Reshaping a minibinder against an Aeromonas head decoration protein

Our target is a head decoration protein from Aeromonas, or possibly one domain of it. The site is a patch of strands and loops where aromatic and aliphatic side chains lie among polar and charged ones.

Here is the target sequence: MKLATQARSRHDVLQYAIDDVWAVKTINFPAGLPIDLITGDAVDPATMTKVTGTSTSCVVVADPVKAGSKYVVVFDKLVGLISSQISGASAAGTTKALELLAQNQFIRLV

And here is the starting design, a helical minibinder of 93 residues: SHLRRRLARIFERLREEIRELIRRGDKEAVRRVAAEFLRANGLVAQLAVVLVAVLSAFEASPTAEARLRRTRRVLRALPRFFAAREDYQRRHQ

Predicted complex (target, then binder):
């Protein structure tokens, strides 16, 4: 069994934030998160599962969090995110995540 | 880049034009003047981003000094933010 090789923090994915207040937000998920998430995971905010090749929306996790938690902190607005540090459920999911993020007017990929 | 520098000059002029409105905390006047300035400079697509960035400083800024400082920081940073999309697309085509 392989554990996470390295602790992740926001700065592993966040290249810059124009304004700290806007950089992150908390999404409440009363049903409890279905899976563990780490910084850089691209997830569908409606389900909090990792983005796949058919996903239609995407947020990027800012802080590590365990399954069952009722909230998660994600990157929100006016941030530059390091594209190589973002991952979906698979290679196709990662490609879709980067596509969706590139279309978001409030996020920039670097 | 030439785009980044051009946008920096535009946003510096915007900051100077609305400085007193920011100092007074007149959010609606800032919104109106910024929107008109951005349209006059051909920045229609960027309008929502700029307005969100500038007006939100008022929610987190209890004094005129804090509003001015935060607005200046935001307007100084936006040129890179807007140039980054084209730069990324160029690198990953």
């Amino acid at each position: 069994m392989k554990l996470a090789t390295q602790a992740r923090s926001r700065h592993d994915v966040l290249q810059y934030a124009i304004d700290d207040v806007w950089a992150v937000k908390t999404i409440n998920f009363p049903a409890g998160l279905p899976i563990d998430l780490i910084t850089g995971d691209a997830v569908d905010p409606a389900t909090m599962t990792k983005v796949t090749g058919t996903s239609t929306s995407c947020v990027v996790v800012a802080d590590p969090v365990k399954a069952g938690s009722k909230y998660v902190v994600v990157f929100d607005k006016l941030v530059g995110l390091i594209s190589s540090q973002i991952s979906g459920a698979s290679a196709a999911g990662t490609t879709k995540a980067l596509e969706l993020l590139a279309q978001n007017q409030f996020i920039r990929l670097v | 880049s030439h785009l980044r520098r051009r946008l920096a000059r535009i946003f510096e002029r915007l900051r100077e034009e609305i400085r007193e409105l920011i100092r007074r905390g007149d959010k609606e006047a800032v919104r109106r003047v910024a929107a008109e300035f951005l349209r006059a400079n051909g920045l229609v697509a960027q309008l929502a981003v700029v307005l969100v960035a500038v007006l939100s400083a008022f929610e987190a800024s209890p004094t005129a000094e804090a509003r001015l400082r935060r607005t200046r920081r935001v307007l100084r940073a936006l040129p890179r933010f807007f140039a980054a999309r084209e730069d990324y697309q160029r690198r990953h085509q």

From the binder's helix 3, V49 and V52 rest on target F106, and S56 meets target W22. From helix 4, R70 and R73 form salt bridges with target D19, while F81 nestles among target Y16, I18, L78, F106, I107 and R108.

All structures and effects here come from computational prediction, not measurement. A script picks the mutations, and each trial is built on and compared with the running best.

We begin with R80M/Y88F/H92E, all in helix 4, which is expected to reduce affinity sharply. Originally, R80 lies against target Y16, Y88 covers target S83, L109 and V110, and H92 grazes S83. The variant cannot be placed reliably on the target, so there are no new contacts to interpret.

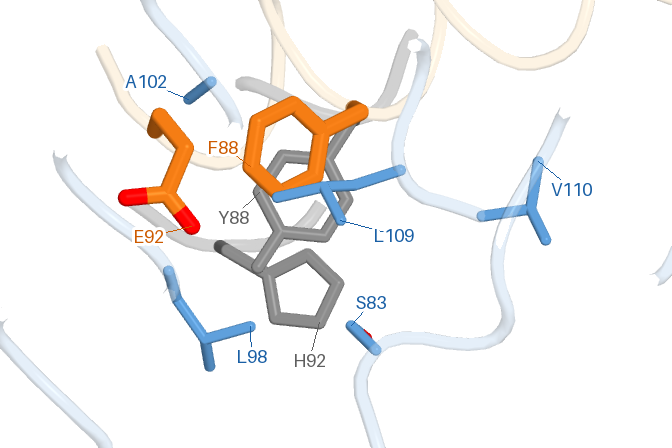
Y88F and H92E are laid onto the earlier pose near target S83, L109 and V110, with old side chains gray, new ones orange and target residues blue. Dashes in these pictures mark polar contacts in a single prediction; the text goes by what most predictions agree on, which may be fewer bonds.

Trial 2, R15F/A48E/S56L, is expected to enhance affinity and becomes the running best. In helix 3, A48 only skimmed target F106, whereas glutamate leans on it and hydrogen-bonds to target Q105. Position 56 still meets target W22, and leucine plausibly suits that broad ring better than serine. Position 15, in helix 1, stays off the interface.

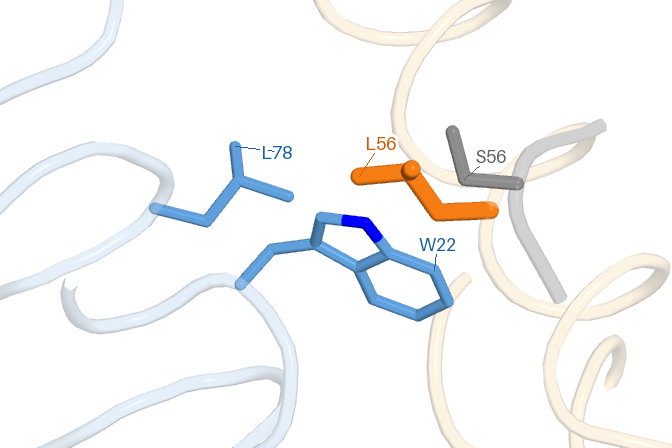
S56L is shown with target W22 and L78.

With E36R/A84D, the expectation is enhanced affinity, and we carry both forward. Position 36, in helix 2, has no lasting target contact. In helix 4, A84 touched target R108; aspartate keeps that contact, reaches target V110 and hydrogen-bonds to target Y16. A small acid beside a tyrosine and an arginine seems the likelier source of the gain.

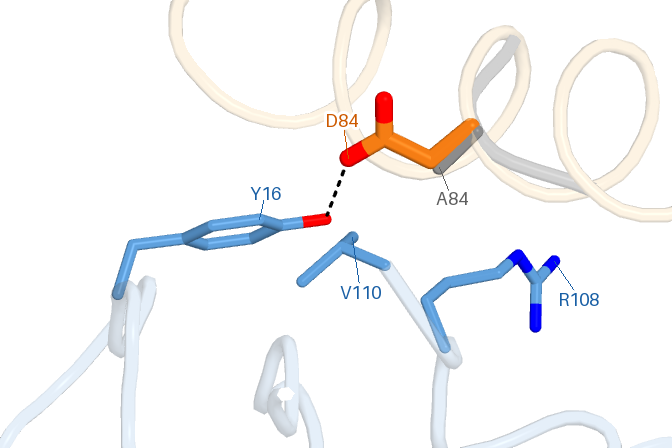
A84D is shown with target Y16, R108 and V110.

Next comes E48M/V49T/R91W, expected to reduce affinity greatly. M48 leaves target F106, and W91 gives up the light touch that R91, in helix 4, had on target L109 and V110. T49 stays on F106 and gains a hydrogen bond to target Q105, which apparently does not compensate.

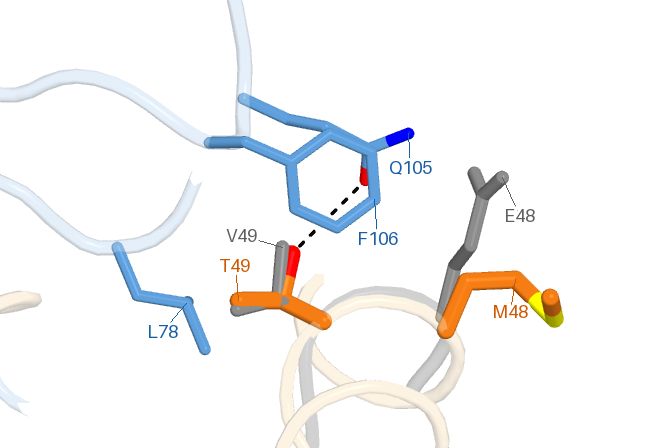
V49T and E48M appear beside target Q105 and F106.

For E48R/R80V, we expect a large reduction in affinity. R48 retains target F106 and hydrogen-bonds to target Q105, but valine at 80 hardly reaches target Y16. Either that weakened contact or the charge reversal at 48 could be responsible.

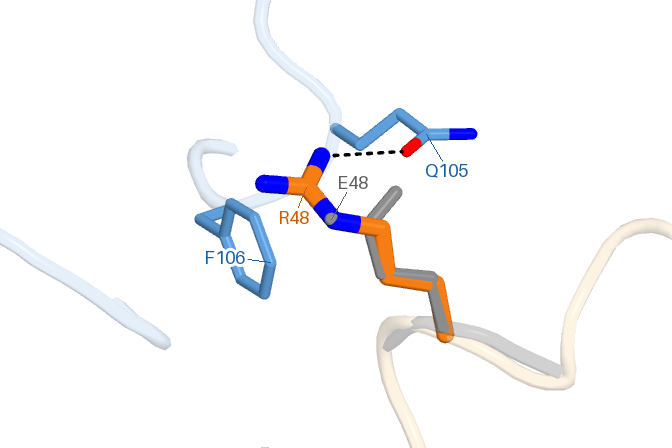
E48R appears beside target Q105 and F106.

Trial 6 makes E59M/R91F and is expected to reduce affinity steeply. Faint contacts disappear, from E59 in helix 3 to target W22 and from R91 to target L109 and V110. Binder F81 also parts from target Y16. These modest changes do not fully explain so large an effect.

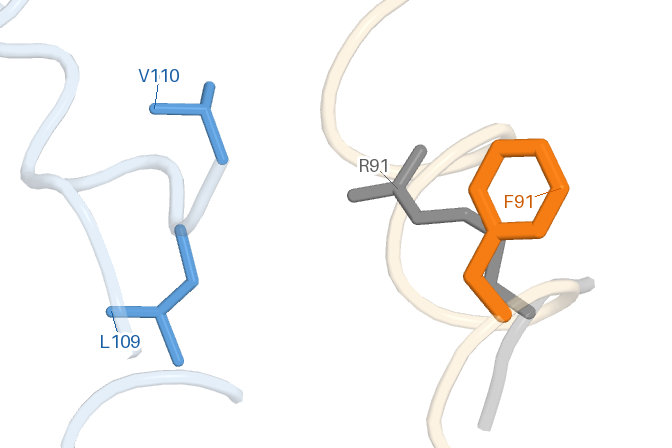
R91F is drawn with target L109 and V110.

V49I/R85A/R91E is expected to reduce affinity by a wide margin. Isoleucine keeps target Q105 but loses F106. In helix 4, alanine at 85 still touches target R108 but cannot make arginine's hydrogen bonds to the backbone of target A102 and N104. E91 has no stable partner, and any of these losses may contribute.

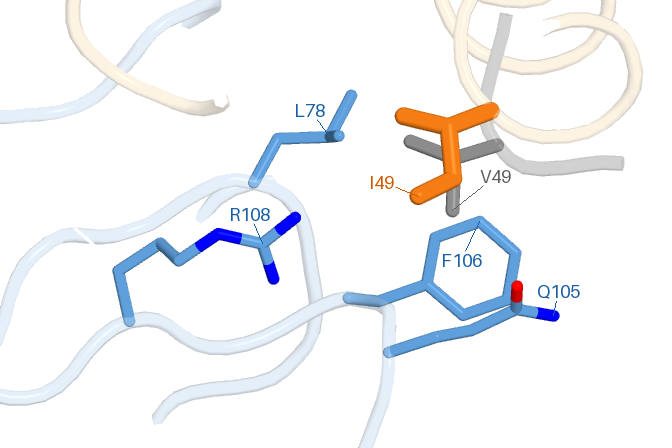
V49I is drawn with target L78, Q105 and F106.

In trial 8, A53S/R73W is expected to reduce affinity. Position 53, in helix 3, remains against target L78, though a hydroxyl may suit that oily neighbour poorly. R73, by now only brushing target I18 and D19, becomes a tryptophan that hydrogen-bonds to the I18 backbone. Meanwhile, binder E48 slips off target F106.

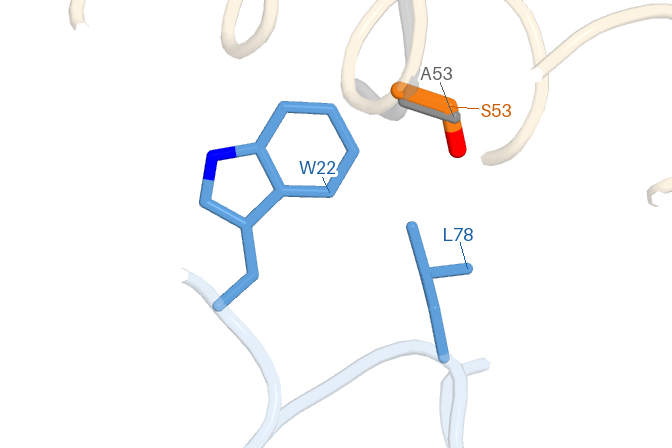
A53S is shown with target W22 and L78.

Now take A60V/R73L, where reduced affinity is expected. In helix 3, valine turns alanine's glancing contact with target W22 into packing on V21 and W22. However, L73 loses touch with the target, and binder A53 leaves target L78. Added packing in one spot need not help the whole interface.

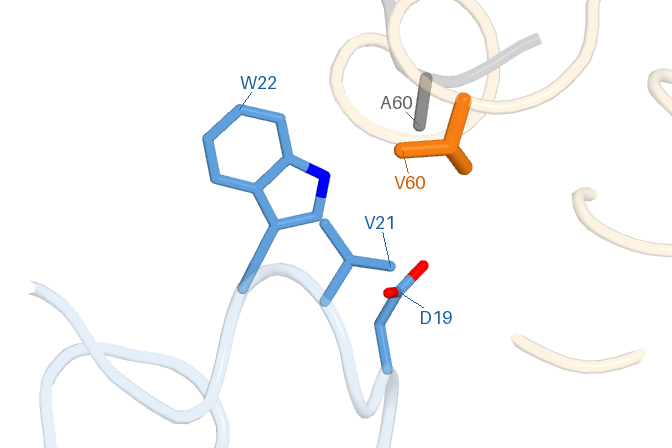
A60V is shown with target D19, V21 and W22.

The combination V74F/L78A/D84N, in helix 4, is expected to reduce affinity severely. Phenylalanine extends position 74 from target I18 to target W22 and L78, but shortening the binder's own L78 removes its contact with I18. N84 preserves the hydrogen bond to target Y16 while giving up the negative charge and the packing on target Y16 and V110.

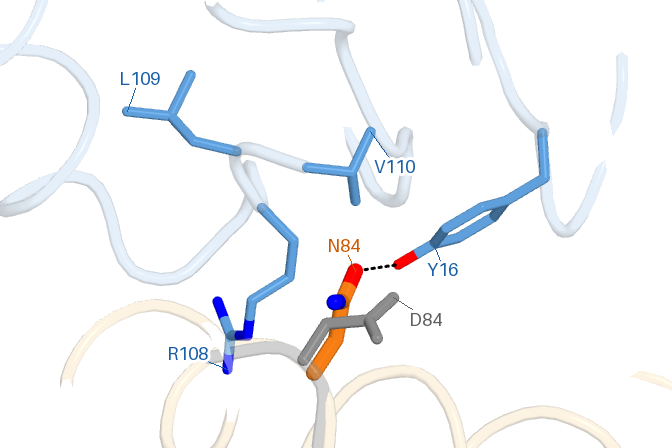
D84N appears with target Y16, R108 and V110.

Trial 11, A53Y/R85Q/R91F, is expected to reduce affinity drastically. No dependable binding arrangement emerges. Tyrosine may be too bulky where alanine met target L78, but the variant also replaces R85, which bonded to the target backbone, and R91, which skimmed target L109 and V110.

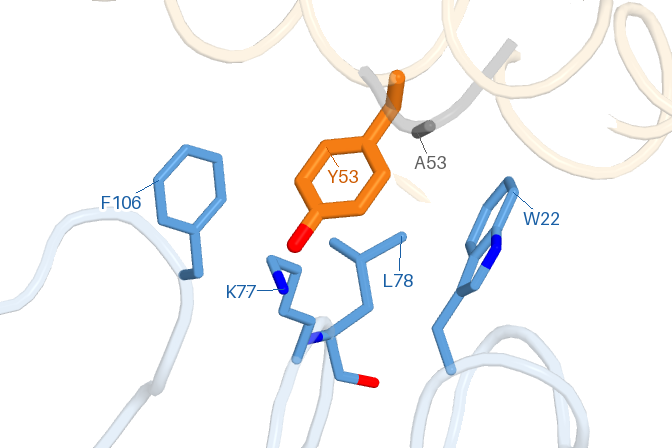
A53Y appears with target W22, K77, L78 and F106.

With A45E/F81W, affinity is expected to be much reduced. Tryptophan keeps all of phenylalanine's partners, including the backbone hydrogen bond to target R108. Position 45, in helix 3, loses a marginal contact with target Q105, and binder A53 separates from target L78. The larger ring may shift the fit, but the contacts leave the cause unclear.

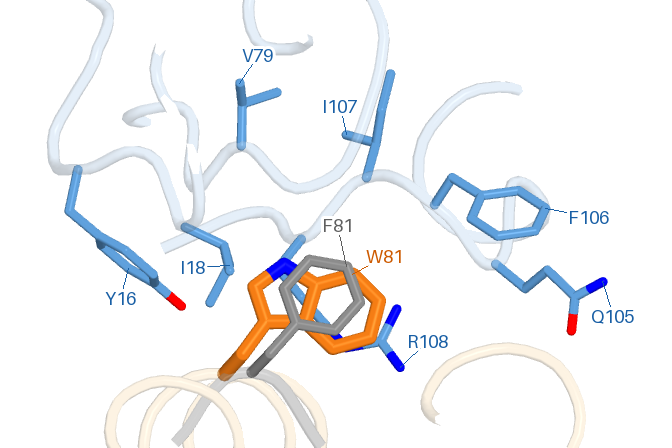
F81W is drawn among target Y16, I18, F106, I107 and R108.

Then comes D84L/R85N, which is expected to reduce affinity. Leucine touches the same target residues as aspartate but cannot hydrogen-bond to Y16 through its side chain. Asparagine stays against target R108, yet seems too short to reach the backbone of target A102 and N104. This suggests that the polar bonds offer something packing alone does not.

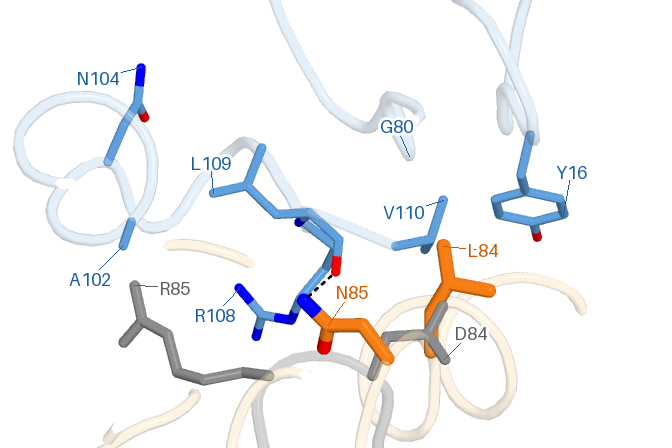
D84L and R85N are drawn with target Y16, A102, N104 and R108.

For E59F/R91Y, the expected reduction in affinity is large. F59 settles onto target W22, which glutamate only grazed, while Y91 loses the weak contacts with target L109 and V110. Notice that every trial replacing R91 has fared very badly. Its charge or shape may matter more than its contacts suggest, although none of those trials changes it alone.

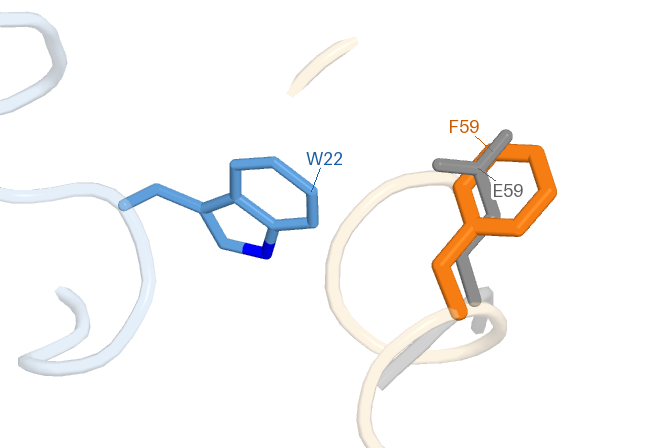
E59F is shown beside target W22.

Trial 15, V44G/V74T/A77G, is expected to enhance affinity and takes over as the running best. Position 44, in helix 3, stays clear of the target. T74 holds target I18 as valine did, and G77 retains little of alanine's contact with it. Elsewhere, binder E59 and A60 now rest on target W22 and V21 respectively, while binder E48 leaves target F106. The mutated positions' contacts do not explain the gain; perhaps the smaller residues let the helices resettle.

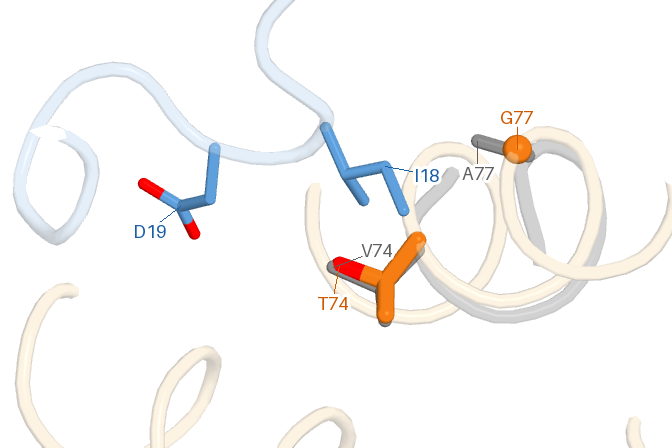
V74T and A77G are shown beside target I18 and D19.

We move to E48G/V52F/R80D, expected to reduce affinity strongly. Glycine removes the hydrogen bond to target Q105, and D80 scarcely reaches target Y16. F52 spreads from target F106 to K77 and L78, but binder A53, L56 and E59 each lose an interaction, as though the ring pushes helix 3 out of place.

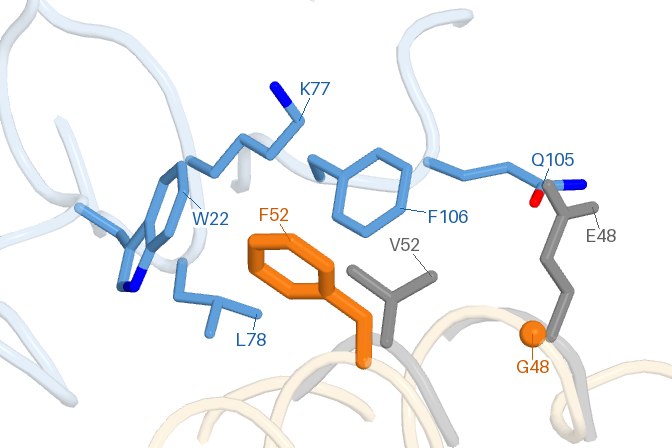
V52F and E48G appear with target K77, L78, Q105 and F106.

L3F/L21P/A40E is expected to leave affinity about the same, and it is not kept. These positions lie in helices 1 and 2, and none engages the target consistently before or after.

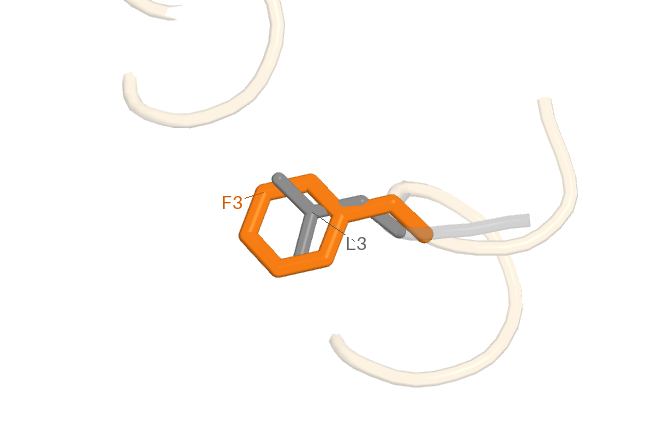
L3F is shown with no target residue near enough to draw.

In trial 18, V52A/L56V/F81W is expected to reduce affinity greatly. It trims the side chains that met target F106 and W22 and enlarges the central aromatic residue. The variant's placement is too uncertain to say which contacts survive.

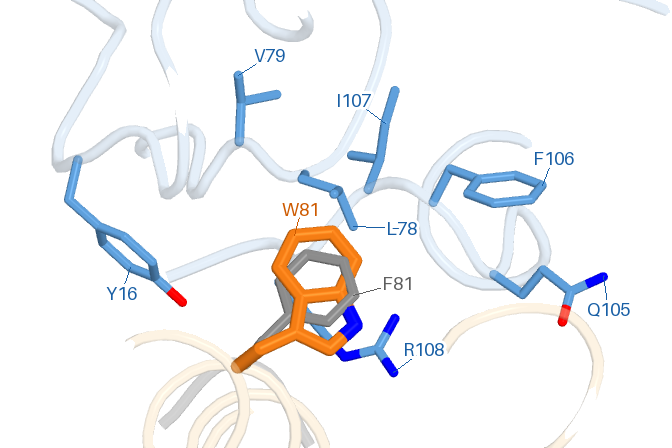
F81W appears among target Y16, L78, F106 and R108.

The overall best is therefore the design from trial 15, carrying R15F/E36R/V44G/A48E/S56L/V74T/A77G/A84D. Its interface is predicted with confidence, and together these mutations are expected to enhance affinity greatly over the start.

Here is its sequence: SHLRRRLARIFERLFEEIRELIRRGDKEAVRRVAARFLRANGLGAQLEVVLVAVLLAFEASPTAEARLRRTRRTLRGLPRFFADREDYQRRHQ

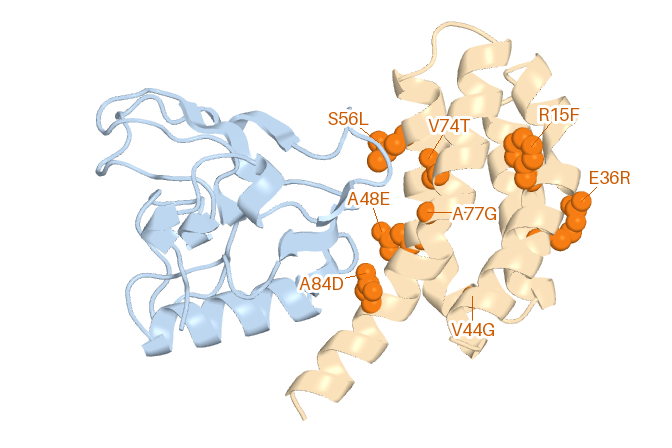
The whole final complex shows the target in pale blue and the binder in pale orange, with side chains that differ from the start as orange spheres.

So what does this target want? Because the mutations came in groups, each preference is an inference. The predictions favor a hydrophobic centre built on binder F81, with V49 and V52 on target F106, a small A53 against target L78, and L56 on target W22. Facing target I18, they favor a compact T74 and G77 alongside the binder's L78.

Around that centre, they favor polar partners: binder E48 for target Q105, D84 for target Y16 and R108, and long arginines at binder positions 80, 85 and 91. Binder R70 also keeps its salt bridge to target D19, and Y88 its contact with target L109. They disfavor combinations that replace those acids or the arginines at 80, 85 and 91, put aromatic bulk at 52, 53 or 74, make 73 hydrophobic, or enlarge F81 to tryptophan, even when new contacts appear.